Nanobody variants against PqqD

The target was the pyrroloquinoline quinone biosynthesis peptide chaperone PqqD: MTWRPVLARTVALRHDRVRDTDLLLLPERVVVLHGRAGGVLRLCDGSRAVPEIVAVLSAAFPGAPVAAEVPEFLSALRKEGWLR

The starting nanobody, numbered sequentially rather than by an antibody scheme, was: EVQLLESGGGEVQPGGSLRLSCAASGFTLSKYSTSWYRQAPGKQREWVSTITSGGTTDYAESVKGRFTISRDNAKNTLYLQMSSLRAEDTAVYYCAAKDTFLRISQHESSPAKEYWGQGTLVTVKP

Backbone model:
Amino acid sequence: MTWRPVLARTVALRHDRVRDTDLLLLPERVVVLHGRAGGVLRLCDGSRAVPEIVAVLSAAFPGAPVAAEVPEFLSALRKEGWLR
Amino acid sequence: EVQLLESGGGEVQPGGSLRLSCAASGFTLSKYSTSWYRQAPGKQREWVSTITSGGTTDYAESVKGRFTISRDNAKNTLYLQMSSLRAEDTAVYYCAAKDTFLRISQHESSPAKEYWGQGTLVTVKP
Repeated sequence: MTWRPVLARTVALRHDRVRDTDLLLLPERVVVLHGRAGGVLRLCDGSRAVPEIVAVLSAAFPGAPVAAEVPEFLSALRKEGWLR
Repeated sequence: EVQLLESGGGEVQPGGSLRLSCAASGFTLSKYSTSWYRQAPGKQREWVSTITSGGTTDYAESVKGRFTISRDNAKNTLYLQMSSLRAEDTAVYYCAAKDTFLRISQHESSPAKEYWGQGTLVTVKP
């Protein structure tokens, strides 16, 4: 079975246009997404398997360790219950 | 007081092997994404390989199958095993420890920490 990550139903992604920052709205708090974290989560809409997300980001950021860091990031958020 | 110190560079014939080491002091290396970069004369510095804090490895296409990154957490040391060396591998090799580019915090500002060594020269003779 191929995982196609999407935000948990209780979690929302928002962009703060005033501060130009991405936020993750959780049931009891808000956290800030730094670096490319917001861009990664914008691809997590259920339409892409993790390898597809890695392919998109590797093309966009060829000098970054996308294949190593992105799957670990997504797995960690799944363990937190923020991705399903 | 934080230091990364590379060693193991030198001259080698084409097809030869070298093992680079990067000893860290003043911080725990395994808490970071740790990487090798290289810079050939007249060229931009380029990424070579990374091992994440979780142990996942990744390699630039140009070195896949020839280079192996590893980390010894007990010795707080990063390694790069290089084999099948070619003239185009000639460069100064740098080790770096960086926060992941995918960060989450409660703060609007979370500057990424980034530590670099001073480099070790690898020369692959024609």

All structures and binding effects described here were predicted by computation, and none was measured.

It seemed that S105→R, placed in the starting nanobody as the first template, was highly unfavorable to predicted binding. In CDR3, S105 had made a backbone-to-backbone hydrogen bond with target strand residue V32 and another hydrogen bond to target H34. The mutant had no reliable pose, perhaps because arginine was too bulky to sit so close to the strand.

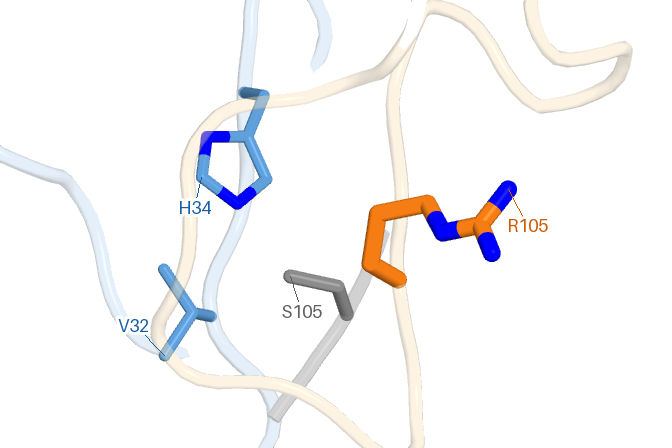
S105→R beside target V32 and H34, with the old side chain gray, the new one orange and target residues blue. Throughout, dashed lines are the polar contacts of just the one model drawn; some don't hold up in repeat predictions, and the text doesn't count them.

The binder with L29→F/T56→S was a stronger predicted hit and became the template. Position 29 in CDR1 made no steady target contact with either side chain. In CDR2, serine kept the hydroxyl at 56, along with the hydrogen bond to target E72 and the contact with target A68. Elsewhere, binder D58 gained packing against target P65, and binder S33 lost its hydrogen bond to target E69. These contacts did not clearly explain the gain.

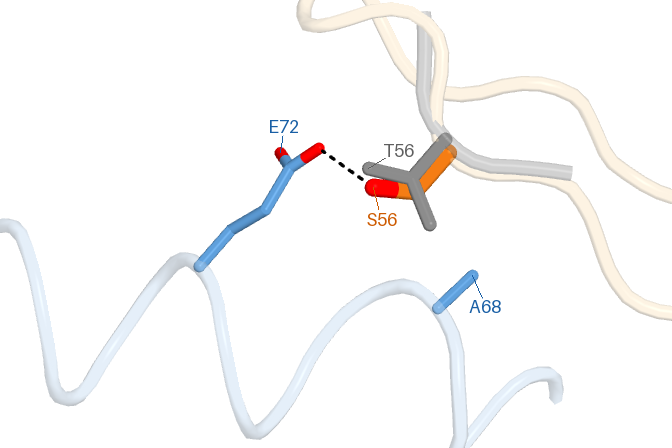
T56→S beside target A68 and E72.

With F101→L/S105→M, the modelled interaction was severely undermined, and the template was kept. Binder F101 had lain against target R36, A64, P65, V66 and E69. Leucine probably covered less of that surface, and methionine lacked the hydroxyl of S105, but no dependable pose emerged and the two effects could not be separated.

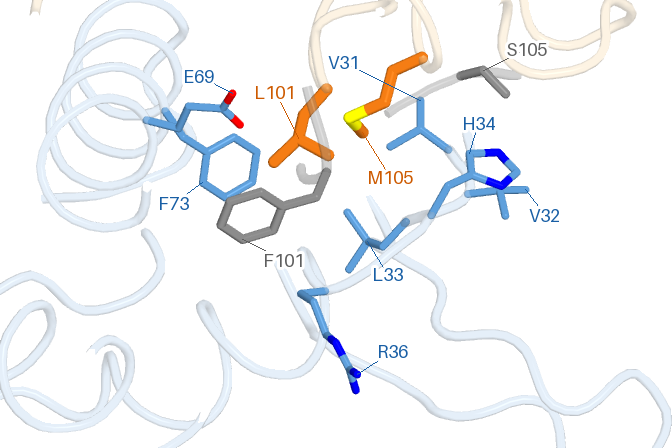
F101→L/S105→M overlaid on the template's pose, with target V31, V32, L33, H34, R36, E69 and F73.

D58→W/F101→Y appeared very unfavorable to predicted binding and was dropped. Binder D58 had touched target P65, A67 and A68 and hydrogen-bonded to the A67 backbone. The mutant could not be placed with confidence. Tryptophan removed a carboxylate suited to the start of a helix, while tyrosine may have pushed a hydroxyl into a snug site.

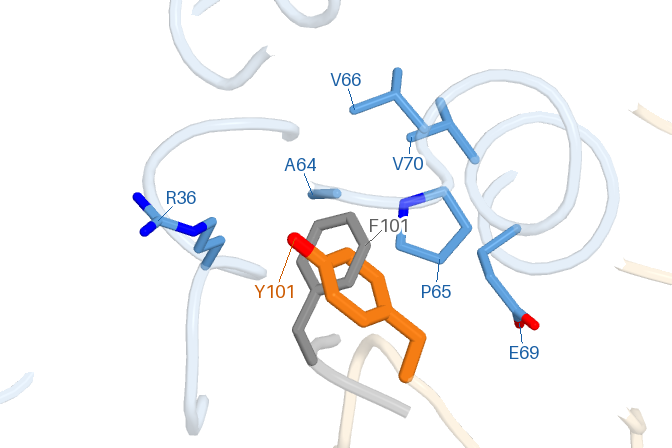
F101→Y among target R36, A64, P65, V66, E69 and V70.

The binder with R103→K/S105→L was a far weaker predicted hit than the template. Both original residues had paired with the target strand through their backbones, at H34 and V32 respectively. Lysine could in principle keep such a bond, so suspicion fell on leucine, although the uncertain pose left this unconfirmed.

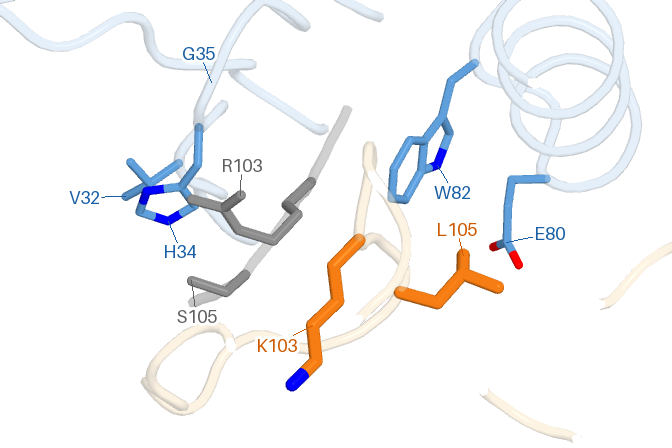
R103→K/S105→L overlaid on the template's pose, with target V32, H34, G35, E80 and W82.

Due to I104→W, the computed interaction was badly undermined. Binder I104 had occupied a hydrophobic pocket formed by target V31, L33, F73, L77 and W82. No convincing pose remained, suggesting that the pocket could not accommodate the larger, rigid indole.

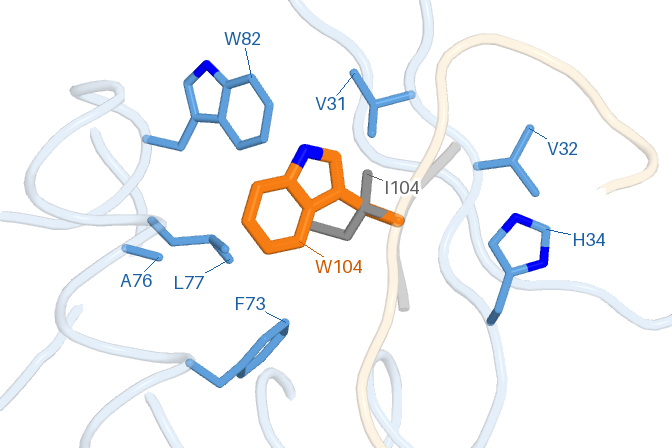
I104→W among target V31, V32, H34, F73, A76, L77 and W82.

In the template, L102→I/E108→R seemed unfavorable to predicted binding and was not kept. Isoleucine retained contacts with target A37, E69, V70 and F73 and traded R36 for V40. Binder E108 had formed a salt bridge with target R19, whereas arginine bridged to target D16 and brought a like charge close to R19. Binder I104 also lost target L77, and binder T100 went from hydrogen bonding to packing against target E69. Either charge repulsion or the altered branching at 102 could have been responsible.

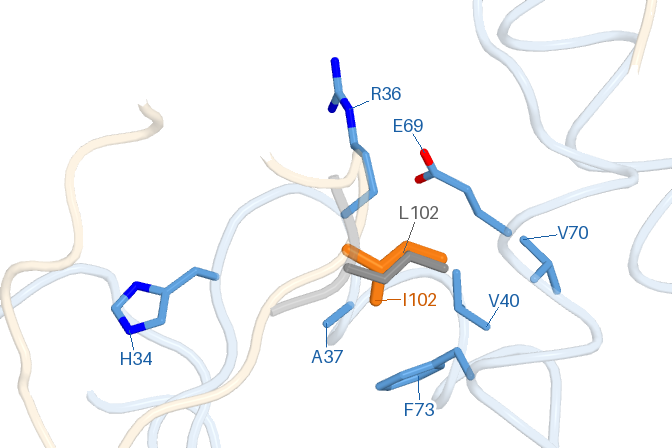
L102→I among target H34, R36, A37, V40, E69, V70 and F73.

The binder with T34→M was predicted to be a hit comparable to the template, which stayed in place. Neither side chain at this CDR1 position made lasting contact with the target, consistent with the lack of effect.

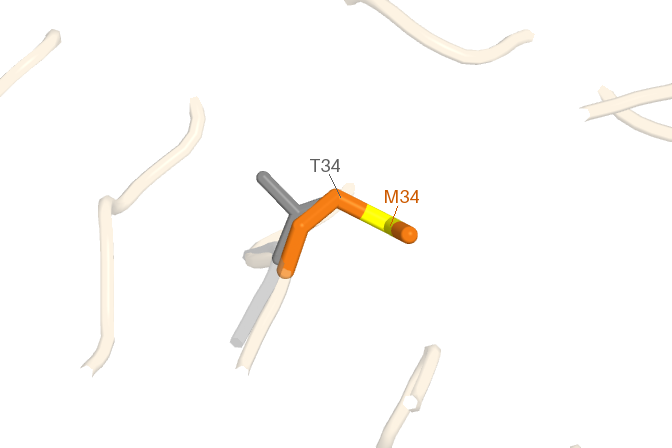
T34→M, with no target residue near enough to be drawn.

Due to T100→G/S105→L, the predicted interaction was greatly weakened. Binder T100 had hydrogen-bonded to target E69, and binder S105 to target H34. The mutant lacked both hydroxyls and had no trustworthy pose. Glycine may have loosened the loop, but the result also matched the earlier mutants with a larger residue at 105.

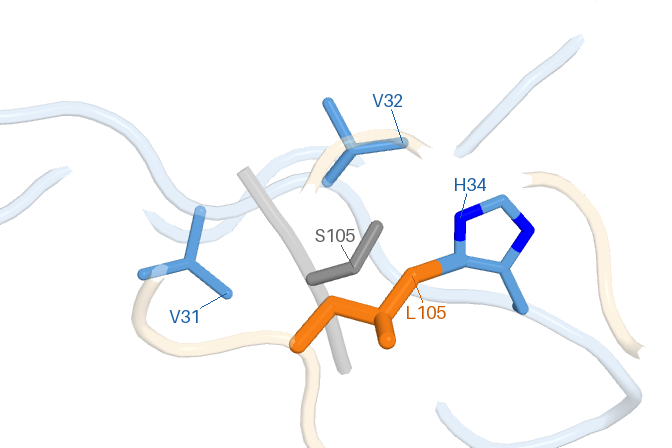
S105→L beside target V31, V32 and H34.

G54→K/L102→M appeared favorable to predicted binding, and this mutant became the template. Binder G54 had only grazed target E72, whereas lysine packed against it and brought a complementary charge. Methionine kept the leucine's contacts with target R36, A37, E69, V70 and F73 and added V40. Nearby, binder F101 reached target V70, and binder T100 exchanged its hydrogen bond to target E69 for packing. This mutant alone could not show which mutation mattered.

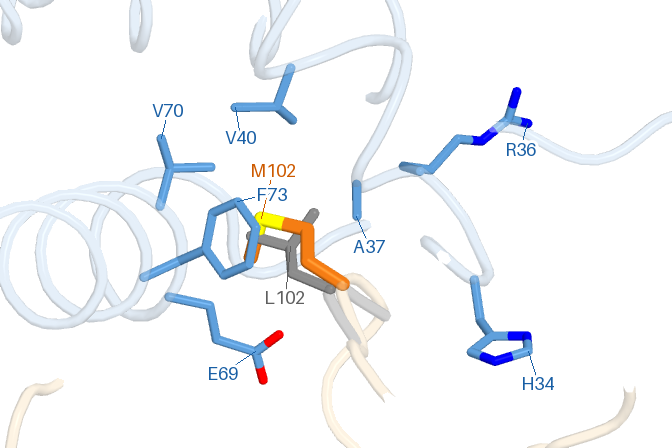
L102→M among target H34, R36, A37, V40, E69, V70 and F73.

The binder with T52→N/D58→W was a much weaker computed hit than the new template. Binder T52 had rested on target A68 and E72 and hydrogen-bonded to the latter, while binder D58 had bonded to the backbone of target V66 and A67. The mutant's placement was uncertain. Both mutants containing W58 had fared badly, which implicated tryptophan without isolating it.

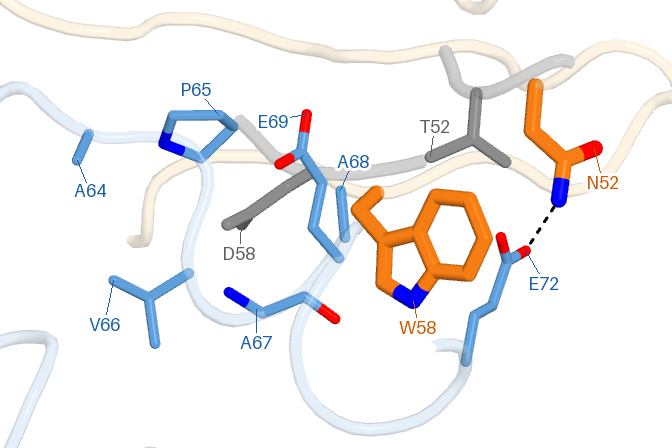
T52→N/D58→W beside target A64 through E69 and E72.

After the reversion M102→L, the modelled interaction was essentially undisturbed, and the template kept methionine. Leucine gave up target V40, binder F101 lost target V70, and binder T100 recovered its hydrogen bond to target E69. Since either side chain served at 102, the earlier gain probably owed more to G54→K.

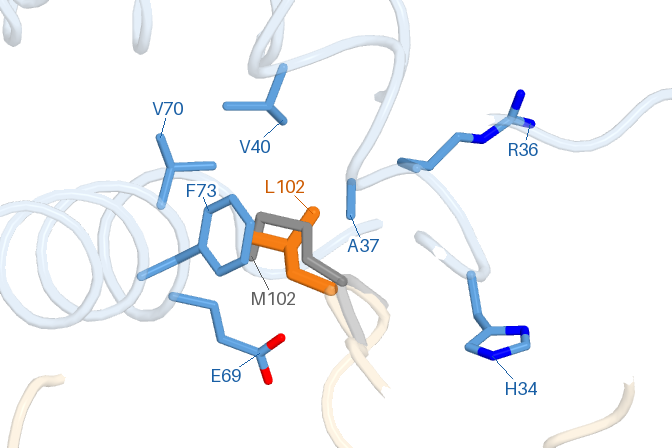
M102→L among target H34, R36, A37, V40, E69, V70 and F73.

It seemed that T50→R/S110→R was strongly unfavorable to predicted binding. Binder T50 had sat against target P65, and binder S110 against target H34. Long, charged side chains may have crowded either close contact, though there was no firm pose to show it.

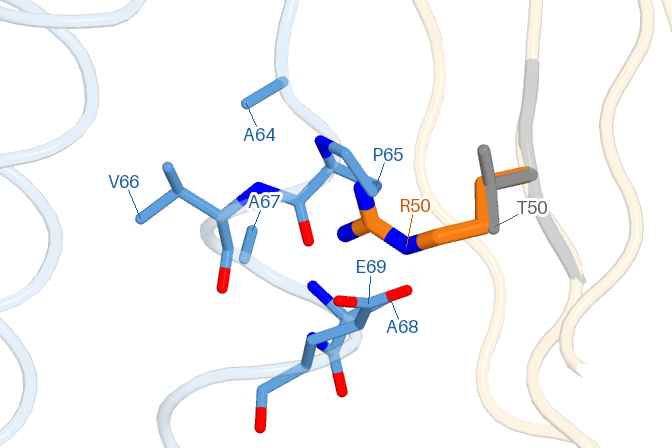
T50→R overlaid on the template's pose, with target A64 through E69.

The binder with T50→V/K54→N was predicted to be a far weaker hit than the template. Valine kept the shape of threonine, which had touched target P65, but lacked its hydroxyl. Asparagine lacked the charge and reach of the lysine that had met target E72. The pose was unresolved, and the old contacts did not explain so large a loss, given that glycine had been tolerated at 54.

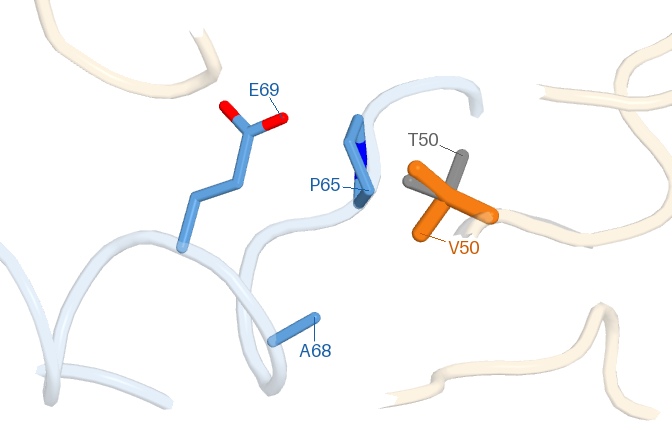
T50→V overlaid on the template's pose, with target P65, A68 and E69.

Due to S105→M/E108→N, the computed interaction was heavily undermined. Methionine lost both hydrogen bonds to target V32 and H34 and only brushed V31. Asparagine lost the salt bridge to target R19 and found no steady partner. Binder F101 also lost its backbone bond to target R36 and its packing against target P65 and V66, suggesting that the disturbance spread along CDR3.

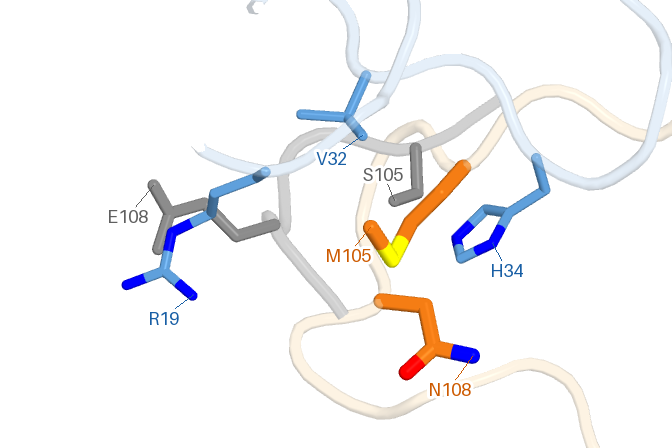
S105→M/E108→N beside target R19, V32 and H34.

Placed in the template, T57→I/I104→N looked highly unfavorable to predicted binding. Binder T57 had scarcely reached target A68, whereas binder I104 had filled the hydrophobic pocket. A polar amide in that pocket was the likelier cause, but the mutations were not separated and no credible pose was obtained.

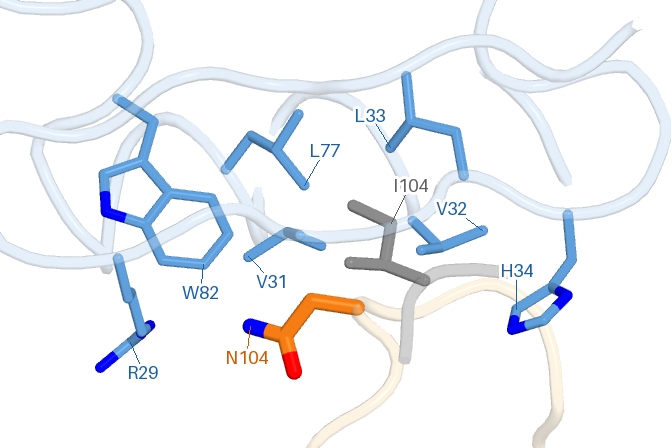
I104→N among target R29, V31, V32, L33, H34, L77 and W82.

The binder with T100→S was a stronger predicted hit and became the template. Threonine had only packed against target E69 in the previous template, while serine hydrogen-bonded to it. Removing the methyl group may have freed the hydroxyl to face the carboxylate. The gain came even though binder M102 lost contact with target R36.

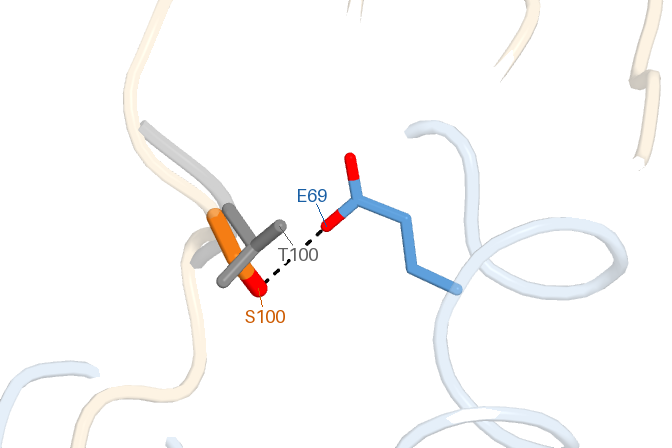
T100→S beside target E69.

This last mutant was the best overall. It carried L29→F/G54→K/T56→S/T100→S/L102→M, ranked far above the start and had a confidently predicted interface. Its sequence was: EVQLLESGGGEVQPGGSLRLSCAASGFTFSKYSTSWYRQAPGKQREWVSTITSKGSTDYAESVKGRFTISRDNAKNTLYLQMSSLRAEDTAVYYCAAKDSFMRISQHESSPAKEYWGQGTLVTVKP

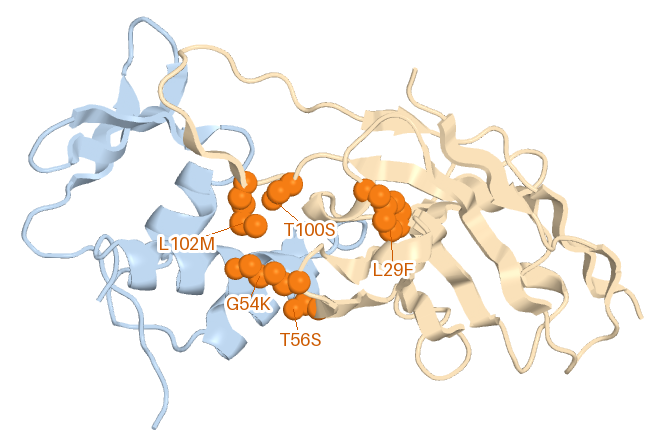
The final complex, with the target pale blue, the binder pale orange and side chains that differ from the start as orange spheres.

The predictions favored a binder whose CDR3 paired its backbone at 101, 103 and 105 with target R36, H34 and V32, and presented hydrophobic side chains of fitting size: phenylalanine at 101, methionine or leucine at 102, and isoleucine at 104. Around these, they favored serine at 100 for target E69, serine at 105 for target H34, and glutamate at 108 opposite target R19. In CDR2, the preferred set was T50, T52, S56 and D58, compact polar residues along the target stretch from P65 to E72, with lysine at 54 beside target E72.

The clearest things to avoid were a large residue at binder position 105 and tryptophan at 104. On the evidence of paired mutations only, the predictions also disfavored a polar residue at 104, tryptophan at 58, and replacement of binder T50, F101 or E108.